# Designing a Minibinder Against a Response Regulator Receiver Protein

The target is a response regulator receiver protein from Halobacteria.

Target sequence: MTETPHTQPEPARILLVEDNPGDVRLTKEAFKQGRIENDLYVVSDGTEALEFLSKHGEYADVPRPDLILLDLNLPGKDGEDVLEDLKADPKLQSIPVIVLTSSRAEEDIARSYELHANAYLTKPVDPDEFIETVRAFEKFWFSVVRLPPEVDPQ

Starting binder: SMSYEELKEKALRMALKVYEKGELSLVLEMFELFKNYPEVLENAIEFVEVVLKYRDIPLREEVEELIKRYREVVKEQR

Computed backbone of the complex, before any changes:
């Protein structure tokens, strides 16, 4: 009996909203070193992000992401506006959002507005730190995703 | 009881809060939530170890002791 298990380990669908090519490459490298398959989708500004999330225009056939990585420093539509729109849409409110900031001061300011975000992550100077953090987070998160639907932790 | 989707969202939020704050009570809550699922618990421990490696967190020694304790839990279930 050599059948592959029929557990559905669907690739995680991750939307990265980032206009800096270096940061896009760093994020792609972190996910390539992850233990679980994922599908990374990249958009470069807030308007494109919202078209992706609403499946409008060229994005009519894209999947709903499981996780959004959002850089606040976007051209055009501000990253804060993206968070406000996500908060306002019941279909999108449940998607976890990690906000990528350039400093703790920027993080503190964004928090004071109580915007829709599940966490803030300051971009590390050290690429190894970023890669290890993303890998460990993915490993933990996806082991939770693979739990049977009738799990009832105390 | 918690629905499957609620569990996934809670686990995500817990991991992000642990990374952000590193508080002893958050780490304990995360390990307790998954204590009966050794693969998940092991991955949670490894995530907290990365947090310890790169972040300045409160009560570091106590968090390290929690890790030691819950690695025994993982080991006993294997």
């Amino acid at each position: 009996m050599t059948e592959t298990p029929h557990t559905q380990p669907e690739p995680a669908r991750i939307l990265l909203v980032e206009d800096n090519p270096g940061d896009v490459r760093l994020t792609k490298e972190a996910f390539k070193q992850g233990r679980i398959e994922n599908d990374l989708y990249v958009v470069s500004d807030g308007t494109e992000a919202l078209e992706f999330l609403s499946k409008h225009g060229e994005y009519a056939d894209v999947p709903r992401p499981d996780l959004i990585l959002l850089d606040l420093n976007l051209p055009g539509k501000d990253g804060e506006d993206v968070l406000e729109d996500l908060k306002a849409d019941p279909k999108l409110q449940s998607i976890p959002v990690i906000v990528l900031t350039s400093s703790r001061a920027e993080e503190d300011i964004a928090r004071s507005y109580e915007l829709h975000a599940n966490a803030y992550l300051t971009k590390p100077v050290d690429p190894d730190e970023f890669i290890e953090t993303v890998r460990a987070f993915e490993k933990f998160w996806f082991s939770v995703v693979r739990l049977p639907p009738e799990v009832d932790p105390q | 009881s918690m629905s499957y989707e609620e569990l996934k969202e809670k686990a995500l939020r817990m991991a992000l809060k642990v990374y952000e704050k590193g508080e002893l009570s958050l780490v304990l809550e995360m390990f307790e939530l998954f204590k009966n699922y050794p693969e998940v618990l092991e991955n949670a421990i490894e995530f907290v170890e990365v947090v310890l490696k790169y972040r300045d967190i409160p009560l570091r020694e106590e968090v390290e002791e929690l890790i030691k304790r819950y690695r025994e839990v993982v080991k006993e279930q294997r």

Every structure and every binding outcome described here is computed from models, not measured in a laboratory.

## 1. Ala11 to Leu

Ala11 sits on the binder's first helix, facing the target. What happens if this small side chain becomes leucine? The candidate is expected to be a stronger binder than the starting design, by a plain margin, so Leu11 is carried forward. Ala11 touches the target's Phe140 and Val144; Leu11 keeps both and adds Trp141. The likely reason is size: a larger greasy side chain covers more of a greasy surface. Nearby contacts rearrange too, with binder Leu7 reaching Val144 while Ala15 lets go of Phe140.

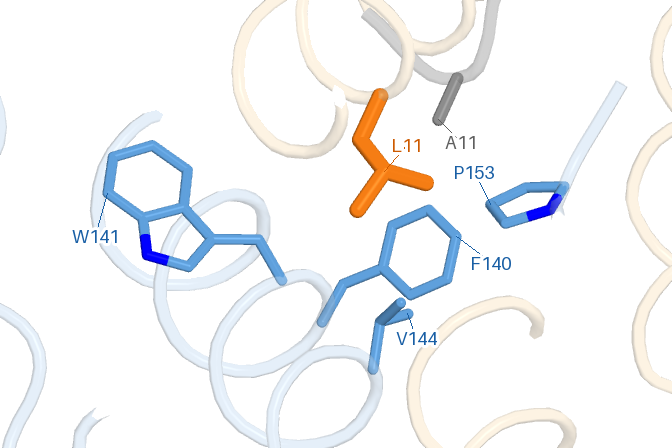
Ala11 to Leu, with the old side chain gray, the new one orange and the target's Phe140, Trp141, Val144 and Pro153 blue. Only one of the repeated predictions is pictured each time, with dashes for its possible hydrogen bonds; the text follows the consensus of the predictions, so the two can differ.

## 2. Glu20 to Tyr with Tyr54 to Ser

Glu20 lies near the end of helix 1 and Tyr54 on helix 3. Can the first become aromatic while the second shrinks to a small polar residue? This candidate is expected to be a much weaker binder, and the running best stands. Glu20 forms a salt bridge with the target's Arg111, and its side chain hydrogen-bonds to the backbone of Tyr120. Tyr54 packs against Glu129 and Glu132 and hydrogen-bonds to Glu132. With both mutations, the model finds no reliable placement. Tyrosine cannot replace glutamate's negative charge, which may contribute, but the two effects cannot be separated.

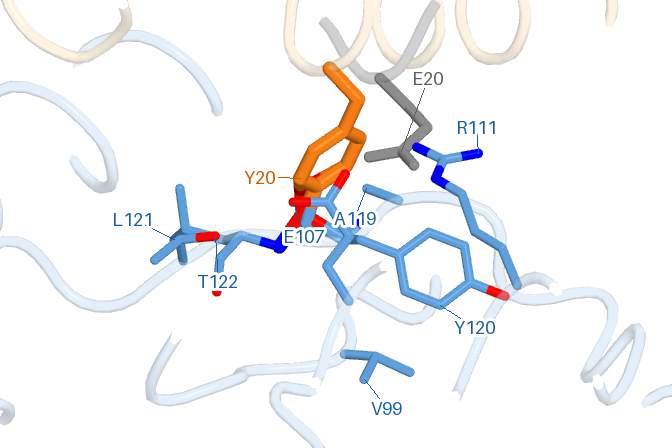
Glu20 to Tyr beside the target's Arg111, Ala119 and Tyr120.

## 3. Met30 to Leu

On helix 2, Met30 rests against the target's Phe140. Does leucine, another greasy residue, serve as well? Made alone, the swap is expected to give a far weaker binder, so Met30 stays. Yet Leu30 still packs against Phe140. The one recorded loss is elsewhere, where binder Leu7 no longer touches Val144. These contacts do not really explain so large a predicted drop.

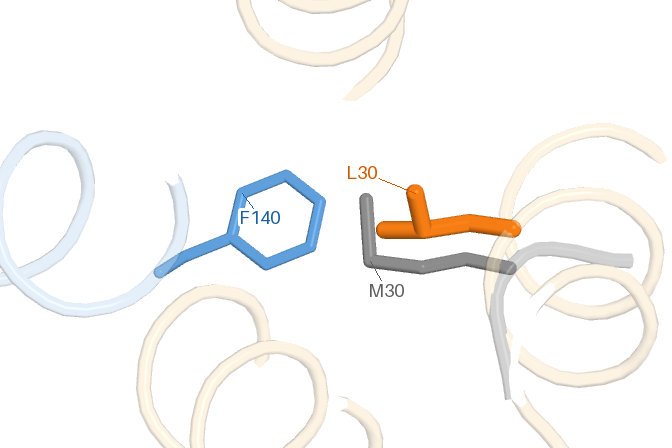
Met30 to Leu against the target's Phe140.

## 4. Asn43 to Trp with Phe47 to Val

Asn43 and Phe47 are neighbors on helix 3. What if the polar one becomes bulky and the bulky one becomes smaller? The prediction is a much weaker binder, and neither mutation is kept. Asn43 hydrogen-bonds to Ser143 and to the backbone of Lys139, while also packing on Lys139 and Phe140. Phe47 covers Ala136 and Phe137. The double mutant has no dependable modelled pose. Tryptophan may simply be too large where asparagine fits, though the valine could be equally to blame.

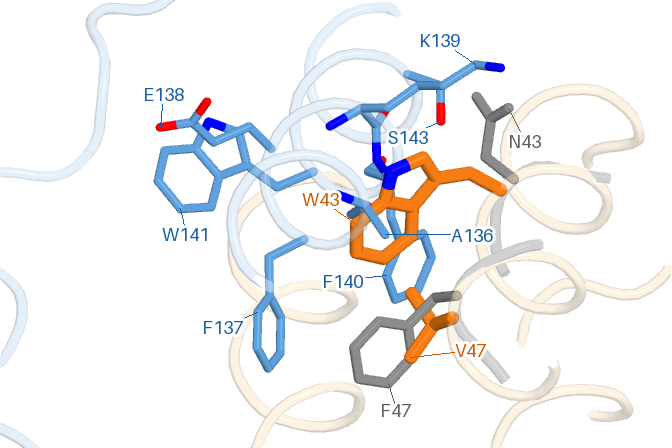
Asn43 to Trp and Phe47 to Val, laid onto the earlier design's pose, near the target's Ala136, Phe137, Lys139, Phe140 and Ser143.

## 5. Leu7 to Met with Val40 to Leu

Leu7 is on helix 1 and Val40 on helix 3. Do two conservative swaps, greasy for greasy, go unnoticed? No: the pair is expected to bind far more weakly, and the running best is unchanged. Leu7 packs on the target's Val144 and Pro153, and Val40 on Phe140, Ser143, Val144 and Leu147. In the new model neither contact set can be trusted. A change of side-chain shape in a snug spot might matter, but nothing here shows which mutation does the harm.

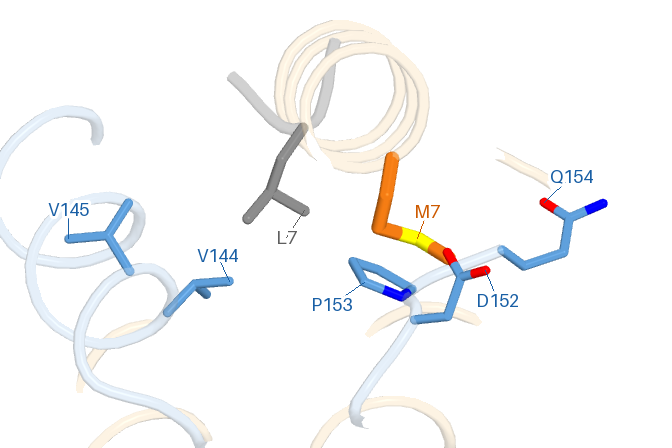
Leu7 to Met, laid onto the earlier design's pose, near the target's Val144 and Pro153.

## 6. Ala15 to Pro

Ala15 is in the middle of helix 1, against the target's Phe137. Could proline take its place? It is expected to make a much weaker binder, and Ala15 remains. Pro15 touches Phe140 instead of Phe137, and the whole binder shifts. Leu7 loses Val144, Lys8 loses its salt bridge with Asp66, and Glu9 loses its hydrogen bond to Ser94. Proline fits poorly inside a helix, which probably accounts for the disturbance.

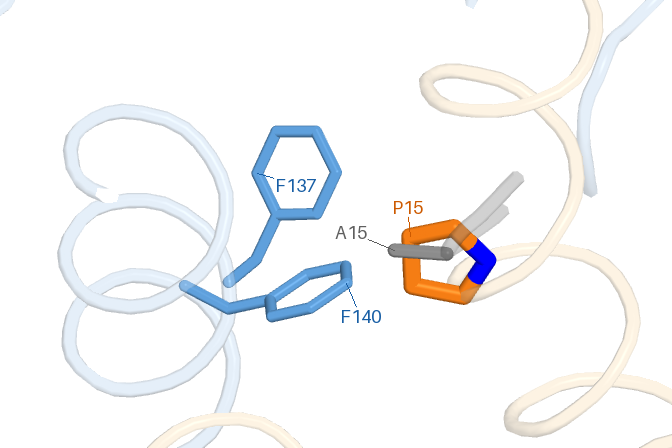
Ala15 to Pro near the target's Phe137 and Phe140.

## 7. Phe47 to Val

Here the helix 3 mutation from the earlier pair returns by itself. Is valine enough at position 47? Apparently not, since this candidate too is expected to be a far weaker binder, and Phe47 is retained. The phenylalanine packs on the target's Ala136 and Phe137; with valine, no convincing pose emerges. Valine is smaller and has no aromatic ring, so it probably leaves this patch poorly covered. This result shows that the valine is harmful in the models without any help from Trp43.

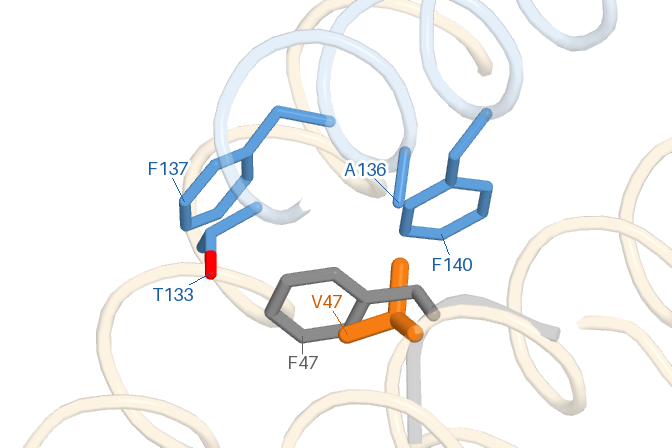
Phe47 to Val, laid onto the earlier design's pose, near the target's Ala136 and Phe137.

## 8. Arg13 to Tyr with Asn43 to Thr

Arg13 is on helix 1, and Asn43 is the helix 3 residue met before. Would an aromatic at 13 and a smaller polar residue at 43 suit the site? The pair is expected to be a much weaker binder and is set aside. Arg13 lies near the like-charged Lys87 but hydrogen-bonds to the backbone of Ser94; Tyr13 packs on Asn118 instead. Thr43 keeps its hydrogen bond to Ser143 but loses the one to the backbone of Lys139. Lost polar contacts may be part of the cause, with the blame still shared.

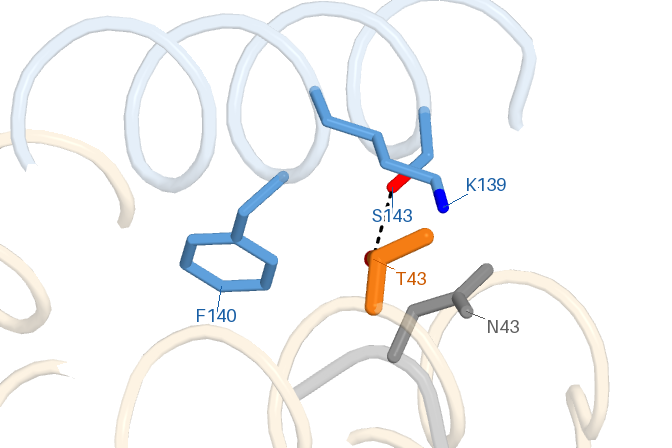
Asn43 to Thr near the target's Lys139, Phe140 and Ser143.

## 9. Val40 to His

Val40 nestles among Phe140, Ser143, Val144 and Leu147 of the target. Can histidine gain a polar contact there without cost? It does gain one, but the candidate is expected to be a far weaker binder, so Val40 stays. His40 hydrogen-bonds to the backbone of Ser143 and touches Arg146, while its contacts with Phe140 and Val144 disappear. A polar ring is probably a poor trade for a greasy side chain in largely greasy surroundings.

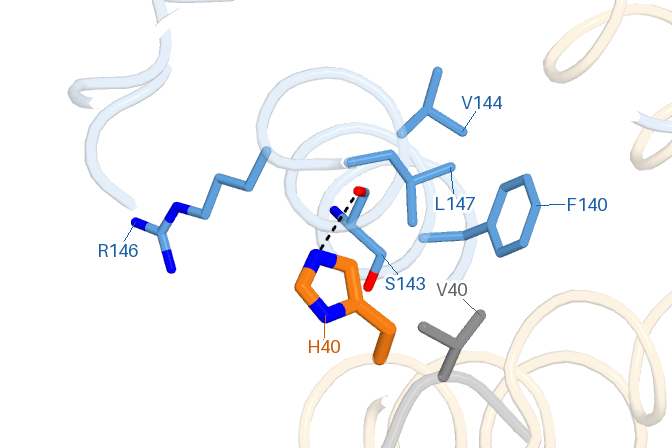
Val40 to His near the target's Phe140, Ser143, Val144, Arg146 and Leu147.

## 10. Glu29 to Leu

Glu29, on helix 2, sits at the margin and makes only slight contact with the target's Gln154. Is such a position free to change? Surprisingly, the leucine version is expected to bind much more weakly, and Glu29 is kept. Leu29 has no lasting contact of its own, yet the binder moves and loses Lys8's salt bridge with Asp66 and Glu9's hydrogen bond to Ser94. Why a marginal residue should cause this is not evident from the contacts.

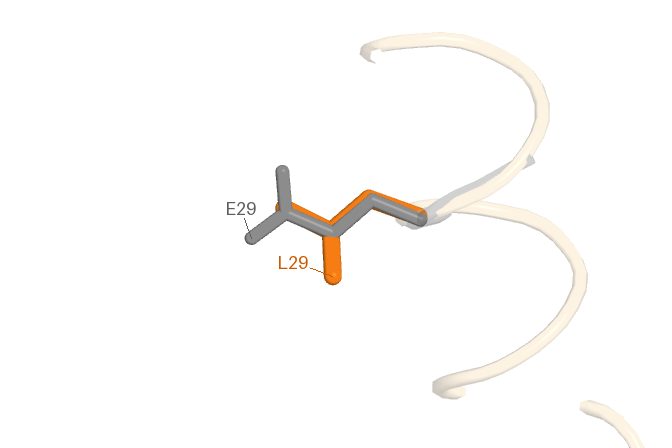
Glu29 to Leu, with the old binder laid onto the new pose and no target residue close enough to draw.

## 11. Arg13 to Glu with Ala15 to Met

Both residues lie on helix 1. What if Arg13 reverses its charge, away from repulsion with Lys87, and Ala15 grows? The combination is expected to be a much weaker binder, leaving the running best in place. Glu13 only grazes Asn118, and the hydrogen bond to the backbone of Ser94 is gone. Met15 actually gains Phe140 while holding Phe137. Still, the pose shifts, perhaps because the longer side chain needs more room, though either mutation could be responsible.

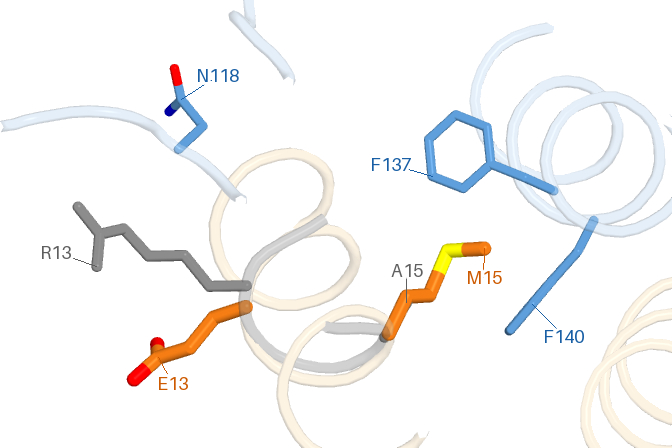
Arg13 to Glu and Ala15 to Met, with the old binder laid onto the new pose, near the target's Asn118, Phe137 and Phe140.

## 12. Glu20 to Met

Glu20 is tested again, now alone. Can a greasy side chain of similar length stand in for it? The answer is a predicted binder far weaker than the running best, and Glu20 survives. Its salt bridge with Arg111 and its hydrogen bond to the backbone of Tyr120 both vanish, and Met20 finds no stable partner on the target. Methionine carries no charge to pair with arginine, a likely reason for the decline.

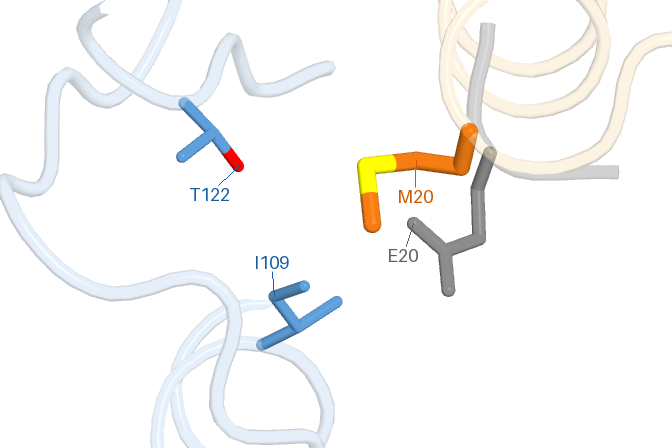
Glu20 to Met, with the old binder laid onto the new pose, near the target's Ile109 and Thr122.

## 13. Tyr19 to Lys

Tyr19, on helix 1, packs on the target's Leu121 and Thr133 and hydrogen-bonds to Glu129. Might lysine, with its positive charge, do better beside that glutamate? The model says otherwise: this is expected to be a much weaker binder, and Tyr19 stays. No trustworthy pose is found for Lys19. Opposite charge alone probably does not make up for the missing aromatic ring.

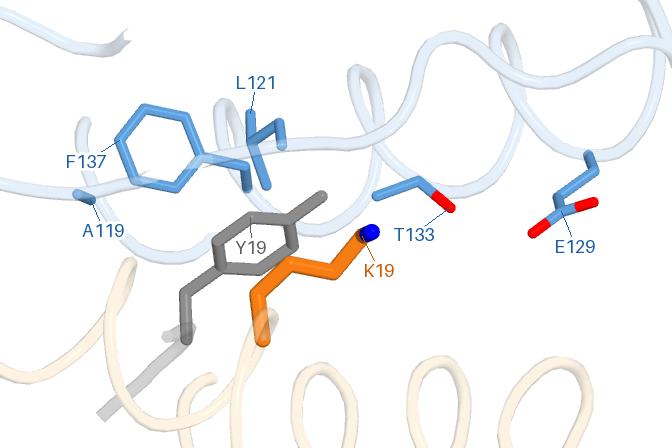
Tyr19 to Lys near the target's Leu121, Glu129 and Thr133.

## 14. Lys10 to Met with Glu46 to Ser

Lys10, on helix 1, has only a faint contact with Gln154, while Glu46, on helix 3, forms a salt bridge with Lys139. Can both charges go? Without them the candidate is expected to bind far more weakly, so both residues remain. Neither Met10 nor Ser46 holds a steady contact with the target. Serine cannot supply the charge that pairs with Lys139, a plausible but unproven cause, as the mutations come together.

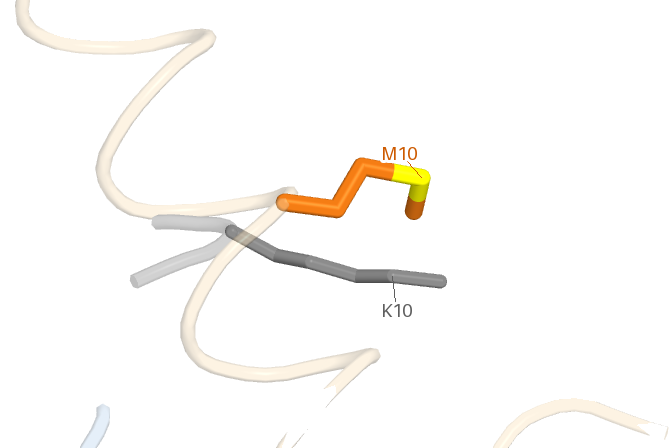
Lys10 to Met, with the old binder laid onto the new pose and no target residue close enough to draw.

## 15. Glu46 to Val with Tyr54 to Leu

Two helix 3 positions change again. Could greasy side chains replace Glu46's salt bridge with Lys139 and Tyr54's contacts with Glu129 and Glu132? This candidate, too, is expected to be a much weaker binder and is not adopted. The model offers no reliable position for either new residue. Neither valine nor leucine can form the polar contacts that are lost, which may explain the result, though not which loss weighs more.

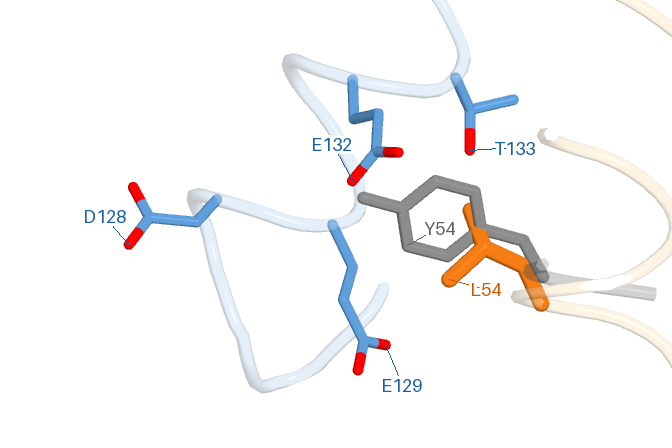
Tyr54 to Leu near the target's Asp128, Glu129, Glu132 and Thr133.

## 16. Leu16 to Phe with Met30 to Leu

The helix 2 mutation returns, now joined by one on helix 1, where Leu16 packs on Pro96 and Ile98. Does a larger aromatic at 16 change the picture? Together the two are expected to make a stronger binder, plainly ahead of the running best, and both are carried forward. Phe16 keeps Pro96, gives up Ile98, and gains Asn118, Thr133 and Phe137; Leu30 still packs on Phe140. The broader reach of phenylalanine is a reasonable explanation. However, Leu16 to Phe is never tested alone, so the gain belongs to the pair.

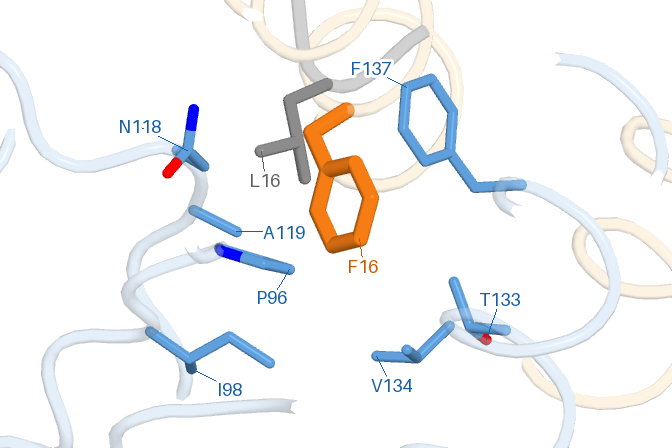
Leu16 to Phe near the target's Pro96, Ile98, Asn118, Thr133 and Phe137.

## What this target wants from a binder

The overall best design carries Ala11 to Leu, Leu16 to Phe and Met30 to Leu, and is expected to be a far stronger binder than the starting design.

Final binder: SMSYEELKEKLLRMAFKVYEKGELSLVLELFELFKNYPEVLENAIEFVEVVLKYRDIPLREEVEELIKRYREVVKEQR

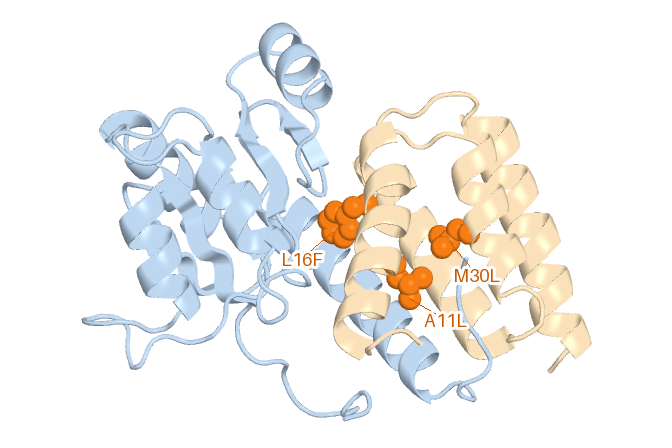
The whole final complex, target pale blue and binder pale orange, with the side chains that differ from the start as orange spheres.

The predictions favor a greasy face on helix 1, with leucine at 11 and, at least alongside Leu30, phenylalanine at 16, set against the target's Phe137, Phe140, Trp141 and Val144. Position 15 appears to need a small residue: proline fares badly, and methionine does too, though only in company. Tyr19 should stay aromatic, and Glu20 should keep its negative charge for Arg111.

On helix 3, Phe47 needs its full aromatic bulk and Val40 a greasy side chain, not histidine. Asn43, Glu46 and Tyr54 seem best left to their polar contacts with Ser143, Lys139 and Glu132, but they change only in pairs, so that advice is tentative. The same caution covers Leu7, Lys10 and Arg13. Leucine at 30 is favored only together with Phe16, and Glu29 is best left alone for reasons the contacts do not reveal. Above all, avoid removing charges that have partners, or placing polar groups where the target is greasy.